User: The target is a winged helix-turn-helix DNA-binding domain: MNRSLIKKLWKLGDKQFIDYALSCARLTLRERETVQYLLFDGLTQEQAAEKMDISTRGLQGLWSCSVEKILLVPGTIPYINSL

The starting nanobody is: QVQLVESGGSLVQPGGSLRLSCAASGRTSDLSSMGWFRQAPGKEREFVAAIFLQADFTNYADSAKGRFTLSRDNTKNTVYLQMNSLKPDDTAVYYCAAGKSPRGMSRIERYDYWGQGTQVTVSS

Folding the sequences together gives this model.
């Protein structure tokens, strides 16, 4: 559910809104790296984990937390549902 | 089904300020965005600012950033454009617009409803 919502935001959302949501999400540095690799750079989870020198399971945890933080930004879920 | 009424357009000196209002009435529950466009004589209508009605997200044209502030009254379906440091280049008819989708808020074709416009003239 959360991952399908973030995919919709990425595919259909305006860059300006995506930047707004990221700026509000209060991501840690590692969470921001995870978002950069998976969402912007298009790496696989295995590739991102390798670049960050962590396990794939560790990366999946960072990704899950990142998605939750982004979706909790006020207005984000209504924005996605409007797309 | 949605009516938009602008007000507040006036003649002002360079450096002056104006506040434009746009009140929406009718079936406003379908709206996702409201904003402002402007059209100077001999030019195409251009984006100024718009707000996604369900969030604190506002999108501004480069020419408006730092000088104009878009806000809203949650209880009245009304948006306001506070325009400061006005320049002769800001002279235009300002149109309120409203749309059912927040996607592409700066794109004129995404807006479903339009007001009649209010004239802003910046001149010494």

All structures and effects on binding here are computed predictions, not measurements.

Were the binder to carry glycine in place of Ala55, numbering each chain sequentially, how would it fare?

Reply: Likely better than the starting design, so it becomes the running best. Ala55, in CDR2, grazes the target's Tyr20, Pro74 and Gly75. Glycine holds no steady contact, and the binder's Phe52 stops packing against target Phe17. These losses don't explain the gain, though glycine may let the loop bend more comfortably.

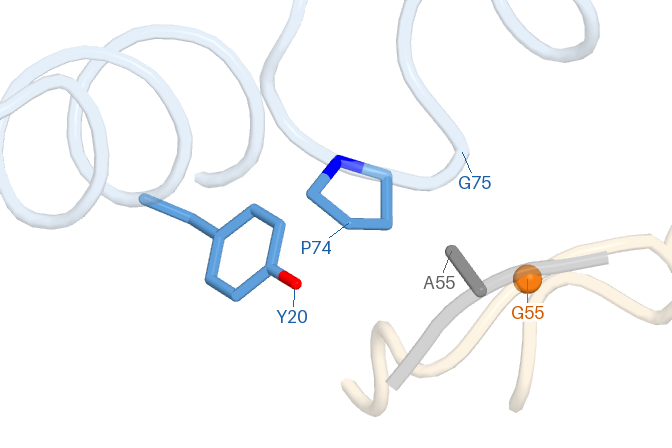
Glycine in place of Ala55 near target Tyr20, Pro74 and Gly75, with the old residue gray, the new one orange and the target blue. Each close-up shows one of several predicted models, with close polar atoms joined by dashes; some don't hold up in repeat predictions, and the text doesn't count them.

User: Does glutamate in place of Gln54 disrupt association with the target?

Reply: Yes, predicted association is weaker. This CDR2 glutamine brushes the target's Gly75, Pro78 and Ser82, while the variant cannot be placed reliably. Glutamate is similar in size, so its charge may be unwelcome beside this uncharged patch.

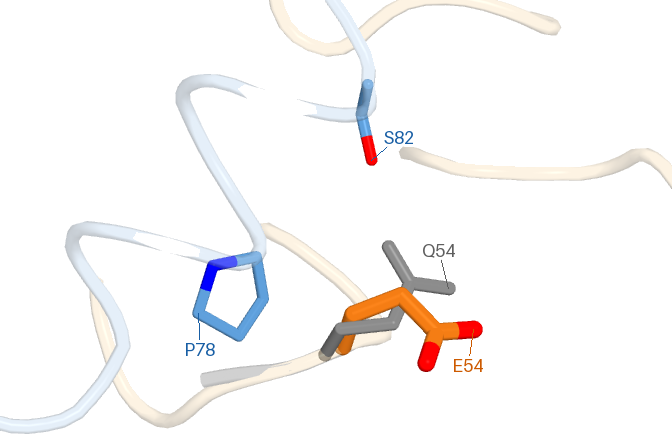
Glutamate in place of Gln54, beside target Pro78 and Ser82.

User: How would asparagine in place of Phe52, plus lysine in place of Pro102, change the interaction?

Reply: They are predicted to weaken it greatly. Phe52 in CDR2 rests on target Pro78 and Tyr79, and Pro102 in CDR3 on target Tyr79 and Ser82. The variant has no dependable binding arrangement. Trading nonpolar rings for polar groups probably spoils the packing, but neither mutation can be blamed alone.

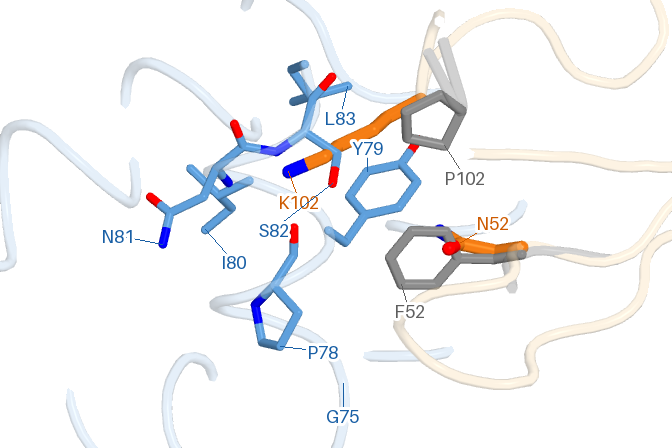
Asparagine in place of Phe52 and lysine in place of Pro102, overlaid on the earlier pose, with target Gly75 and Pro78 through Leu83.

User: With alanine in place of Gly104, how would the binder compare with the running best?

Reply: Likely far worse. The backbone of this CDR3 glycine hydrogen-bonds to target Asp14, and with alanine the docking becomes uncertain. Even a methyl group may crowd that close approach or disfavor the backbone shape it needs.

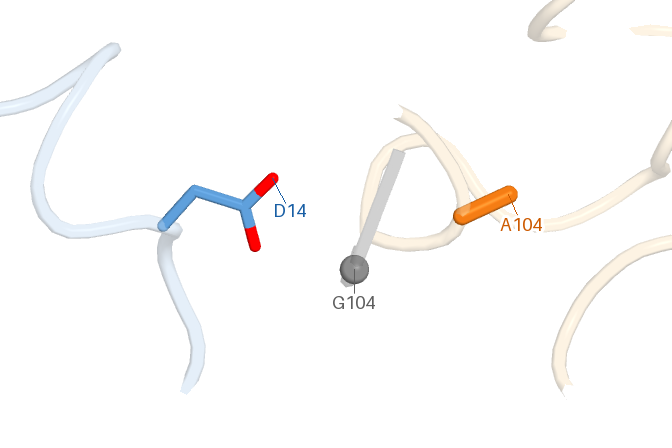
Alanine in place of Gly104, overlaid on the earlier pose near target Asp14.

User: Does tryptophan in place of Phe52 disrupt association?

Reply: Yes, severely, according to the prediction. Phenylalanine's packing against target Pro78 and Tyr79 gives way to a poorly defined complex. Aromatic character alone seems insufficient, and the larger double ring may not fit against this helix.

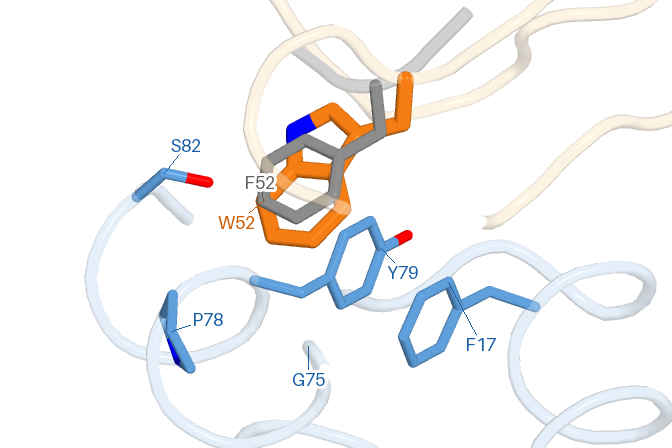
Tryptophan in place of Phe52, among target Phe17, Gly75, Pro78, Tyr79 and Ser82.

User: What would phenylalanine in place of Lys100, with tyrosine in place of Pro102, do to the interaction?

Reply: It is expected to become much weaker. In CDR3, Lys100 has no lasting target contact, whereas Pro102 lies against target Tyr79 and Ser82. No clear binding mode emerges for the variant. Losing the compact, rigid proline is a plausible cause, though the mutations aren't separated.

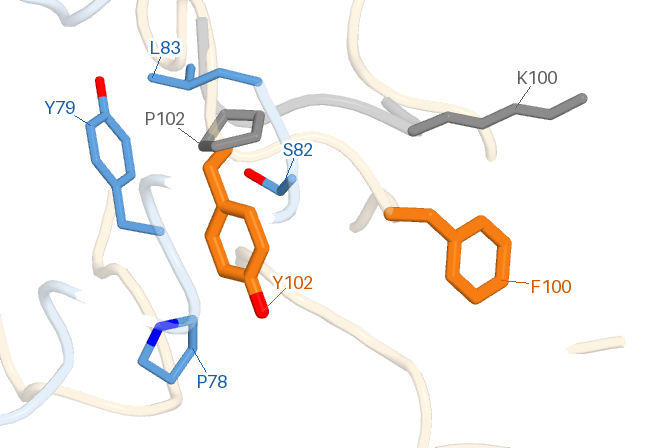
Phenylalanine in place of Lys100 and tyrosine in place of Pro102, with target Pro78, Tyr79, Ser82 and Leu83.

User: Were the binder to carry leucine in place of Gln54, how would it fare?

Reply: Likely on par with the running best, which keeps glutamine. Leucine settles against target Pro78, replacing faint contacts with target Gly75, Pro78 and Ser82. The site seems to tolerate an uncharged side chain of this size without rewarding extra hydrophobicity.

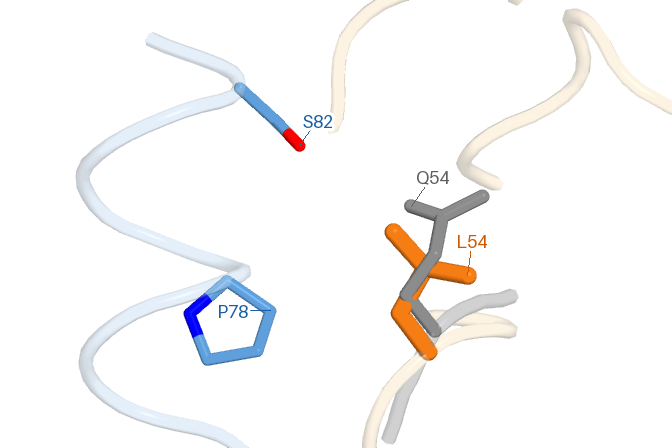
Leucine in place of Gln54, beside target Pro78 and Ser82.

User: Does serine in place of Asn59 disrupt association?

Reply: Yes, modelled binding weakens. Asn59 in CDR2 just reaches target Gln16, and the variant's placement is unreliable. Serine may be too short to keep that contact.

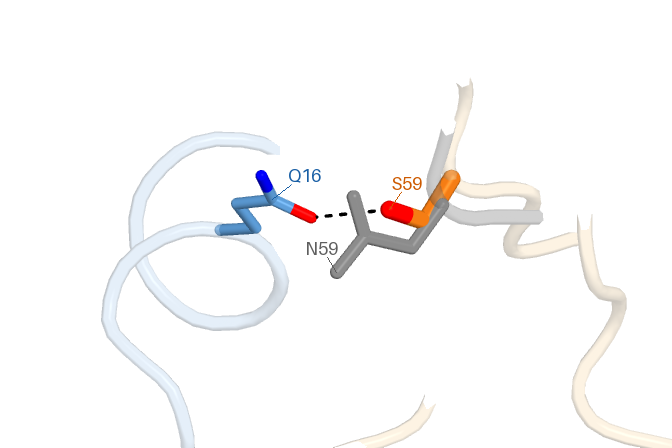
Serine in place of Asn59, near target Gln16.

User: How would asparagine in place of Met105 change the interaction?

Reply: It is predicted to weaken it sharply. Met105 in CDR3 hydrogen-bonds to target Asp14 through its backbone, and the variant finds no convincing fit. Asparagine has the same backbone groups, so that contact alone doesn't explain the loss. Methionine may help support the loop's shape.

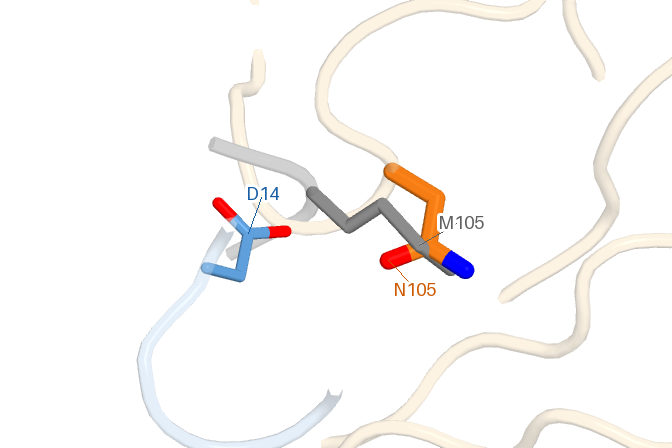
Asparagine in place of Met105, near target Asp14.

User: How would a binder with isoleucine in place of Ser32 fare?

Reply: Likely worse than the running best. Ser32, in CDR1, lightly touches target Ser82, while isoleucine leaves the binding geometry in doubt. A branched, nonpolar group may be a poor neighbor for the target's hydroxyl.

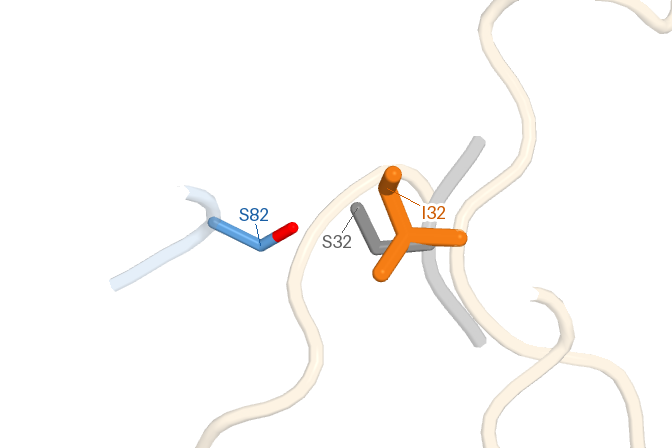
Isoleucine in place of Ser32, near target Ser82.

User: Does methionine in place of Ser32 disrupt association?

Reply: Yes, computed binding is weaker here too. No trustworthy contact replaces the light touch on target Ser82. Methionine is unbranched, so the shared problem may be added nonpolar bulk.

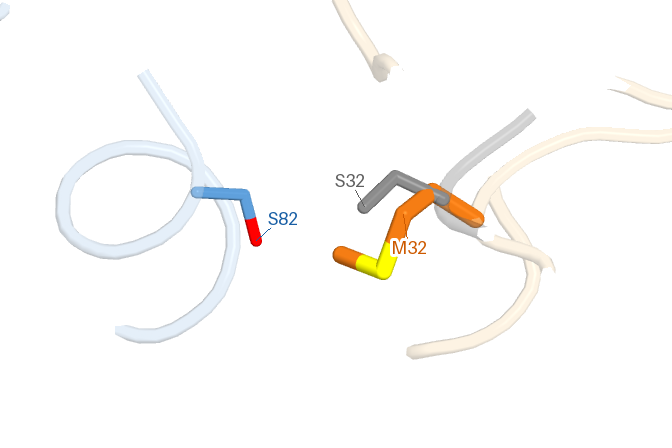
Methionine in place of Ser32, near target Ser82.

User: How would lysine in place of Ser32, together with proline in place of Ile108, change the interaction?

Reply: They are predicted to strengthen it, and both join Gly55 in the running best. Lysine packs against target Ser82, which serine only grazed, perhaps because it combines reach with a polar tip. Position 108 in CDR3 has no steady target contact before or after, though proline could stiffen the loop. The gain comes despite the binder's Met105 losing its backbone bond to target Asp14, and neither mutation can take sole credit.

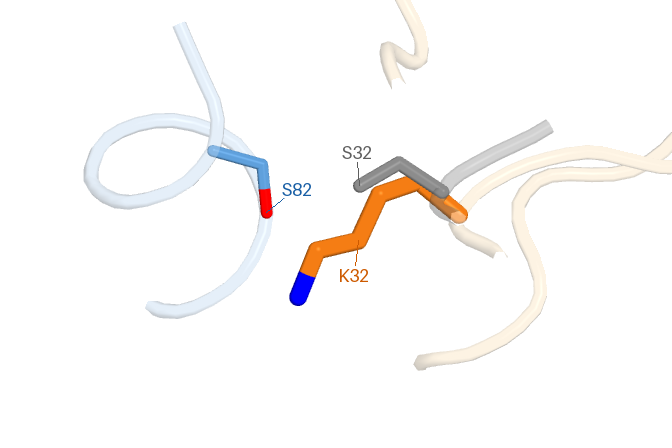
Lysine in place of Ser32, near target Ser82.

User: Were the binder to carry tyrosine in place of Phe57, how would it fare?

Reply: Likely far worse than the running best. Phe57 in CDR2 nestles against Gln16, Phe17 and Tyr20 on a target helix, but the variant has no well-defined position. The added hydroxyl may be crowded, or buried without a hydrogen-bond partner.

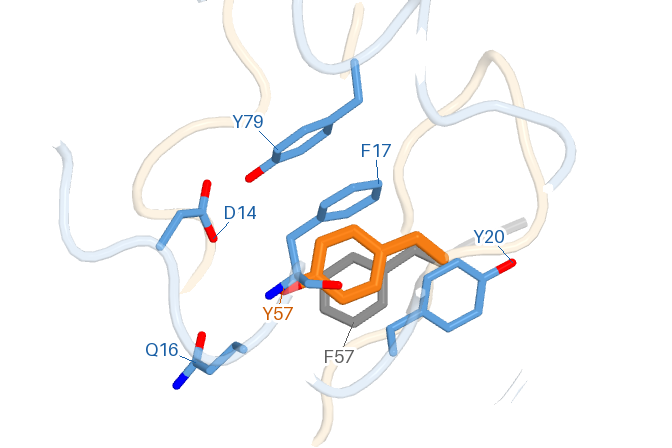
Tyrosine in place of Phe57, among target Asp14, Gln16, Phe17, Tyr20 and Tyr79.

User: Does leucine in place of Phe57 disrupt association?

Reply: Yes, the predicted loss is large. The packing against target Gln16, Phe17 and Tyr20 has no reliable counterpart in this variant. Leucine is hydrophobic but lacks a flat ring, so together with tyrosine it suggests a site closely matched to phenylalanine.

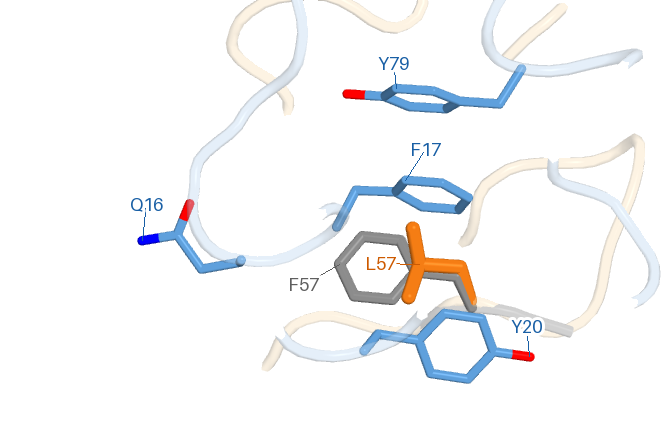
Leucine in place of Phe57, overlaid on the earlier pose with target Gln16, Phe17, Tyr20 and Tyr79.

User: How would histidine in place of Gly55 change the interaction?

Reply: It is expected to weaken it greatly. In the running best, Gly55 skims target Gly75, and with histidine the complex is unresolved. Since alanine also trails glycine, this spot may have little room or need glycine's backbone freedom.

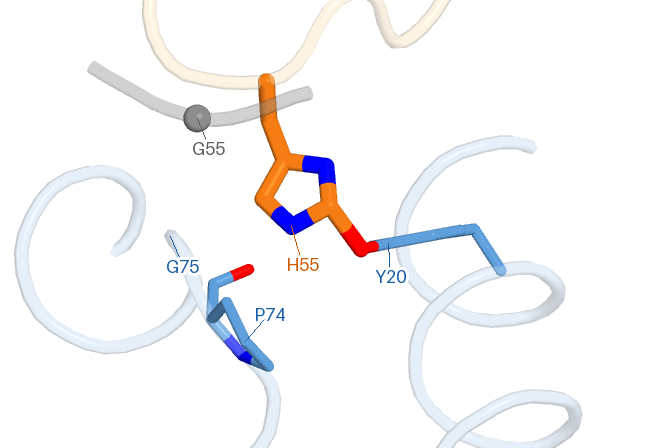
Histidine in place of Gly55, near target Tyr20, Pro74 and Gly75.

User: With isoleucine in place of Thr58, how would the binder fare?

Reply: Likely better, so the mutation enters the running best. Neither residue at this CDR2 position steadily touches the target, so contacts don't explain the improvement. An indirect effect on the binder's neighboring Phe57 is conceivable.

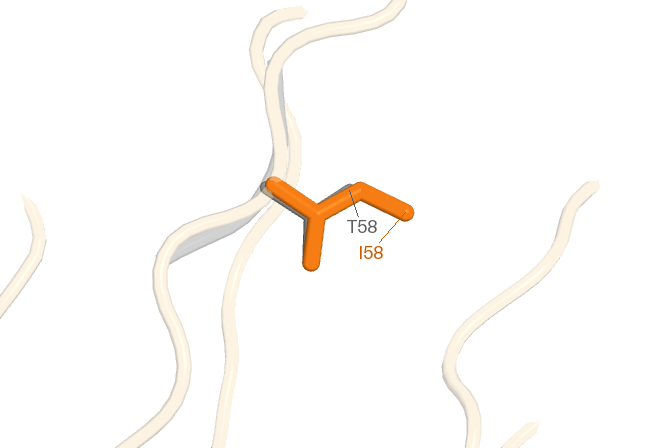
Isoleucine in place of Thr58, with no target residue close enough to draw.

User: Does tyrosine in place of Gln54, combined with arginine in place of Met105, disrupt association?

Reply: Yes, predicted association falls steeply. In the running best, Gln54 leans on target Pro78, and Met105 again has its backbone bond to target Asp14. The variant cannot be docked with confidence. Tyrosine may be too bulky, or arginine may unsettle CDR3, as asparagine perhaps does, but their effects can't be separated.

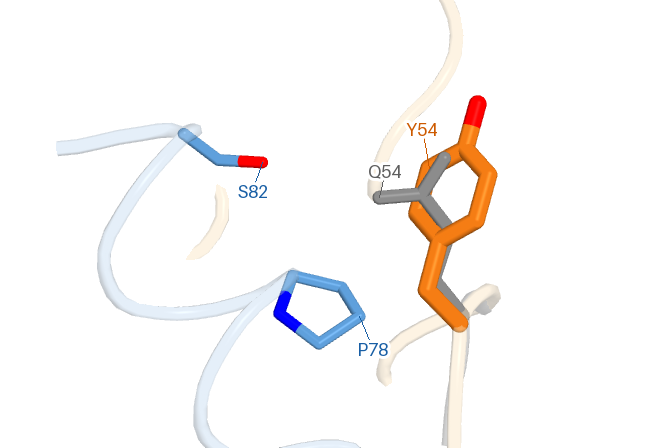
Tyrosine in place of Gln54, beside target Pro78 and Ser82.

User: How would proline in place of Asp56 change the interaction?

Reply: It is predicted to strengthen it, making this variant the running best. Asp56 in CDR2 only brushes target Tyr20, whereas proline sits against Pro74 in a target loop. A nonpolar ring probably suits that surface better than a charge, and may also steady CDR2.

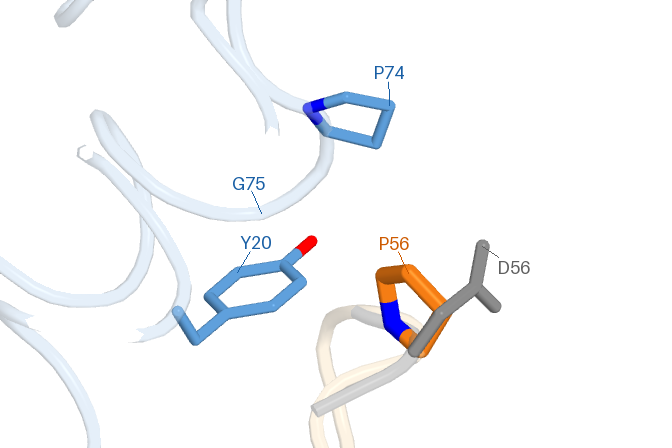
Proline in place of Asp56, near target Tyr20, Pro74 and Gly75.

User: Which design is best overall?

Reply: The one carrying Lys32, Gly55, Pro56, Ile58 and Pro108. Its predicted binding is far better than the starting design's, and its interface is modelled with confidence.

Its sequence is: QVQLVESGGSLVQPGGSLRLSCAASGRTSDLKSMGWFRQAPGKEREFVAAIFLQGPFINYADSAKGRFTLSRDNTKNTVYLQMNSLKPDDTAVYYCAAGKSPRGMSRPERYDYWGQGTQVTVSS

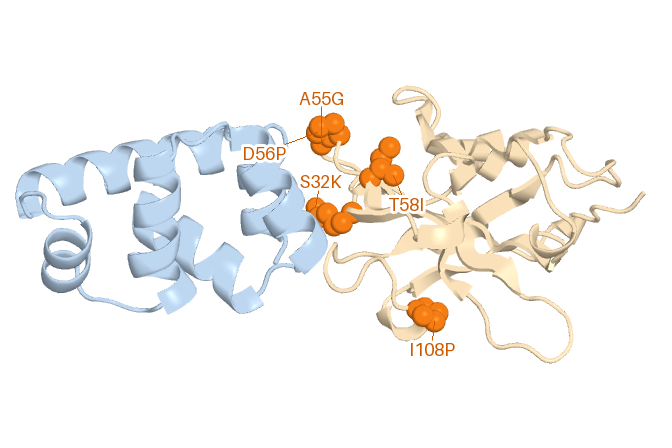
The whole final complex, with the target pale blue, the binder pale orange and side chains that differ from the start as orange spheres.

User: What does this target want from a binder?

Reply: The predictions favor closely fitted rings in CDR2: Phe52 against target Gly75, Pro78 and Tyr79, Phe57 against target Gln16, Phe17 and Tyr20, and Pro56 against target Pro74. Around them, they favor glycine at 55, Asn59 against target Gln16, and a medium-sized, uncharged residue at 54, where glutamine meets target Pro78 and hydrogen-bonds to target Ser82.

In CDR3, the favored design keeps Pro102 on target Tyr79 and Ser82, and the backbones of Gly104 and Met105 bonded to target Asp14. Its Arg103, never varied, lies against target Leu12 and Leu83 and hydrogen-bonds to the former's backbone. The binder's Ile58 appears to help indirectly, while Lys32 and Pro108 are supported only as a pair.

The predictions argue against reshaping either phenylalanine, enlarging Gly55 or Gly104, shortening Asn59, putting a negative charge at 54 or nonpolar bulk at 32, and making Met105 polar. Replacing Pro102 also looks risky, although that evidence comes only from paired mutations.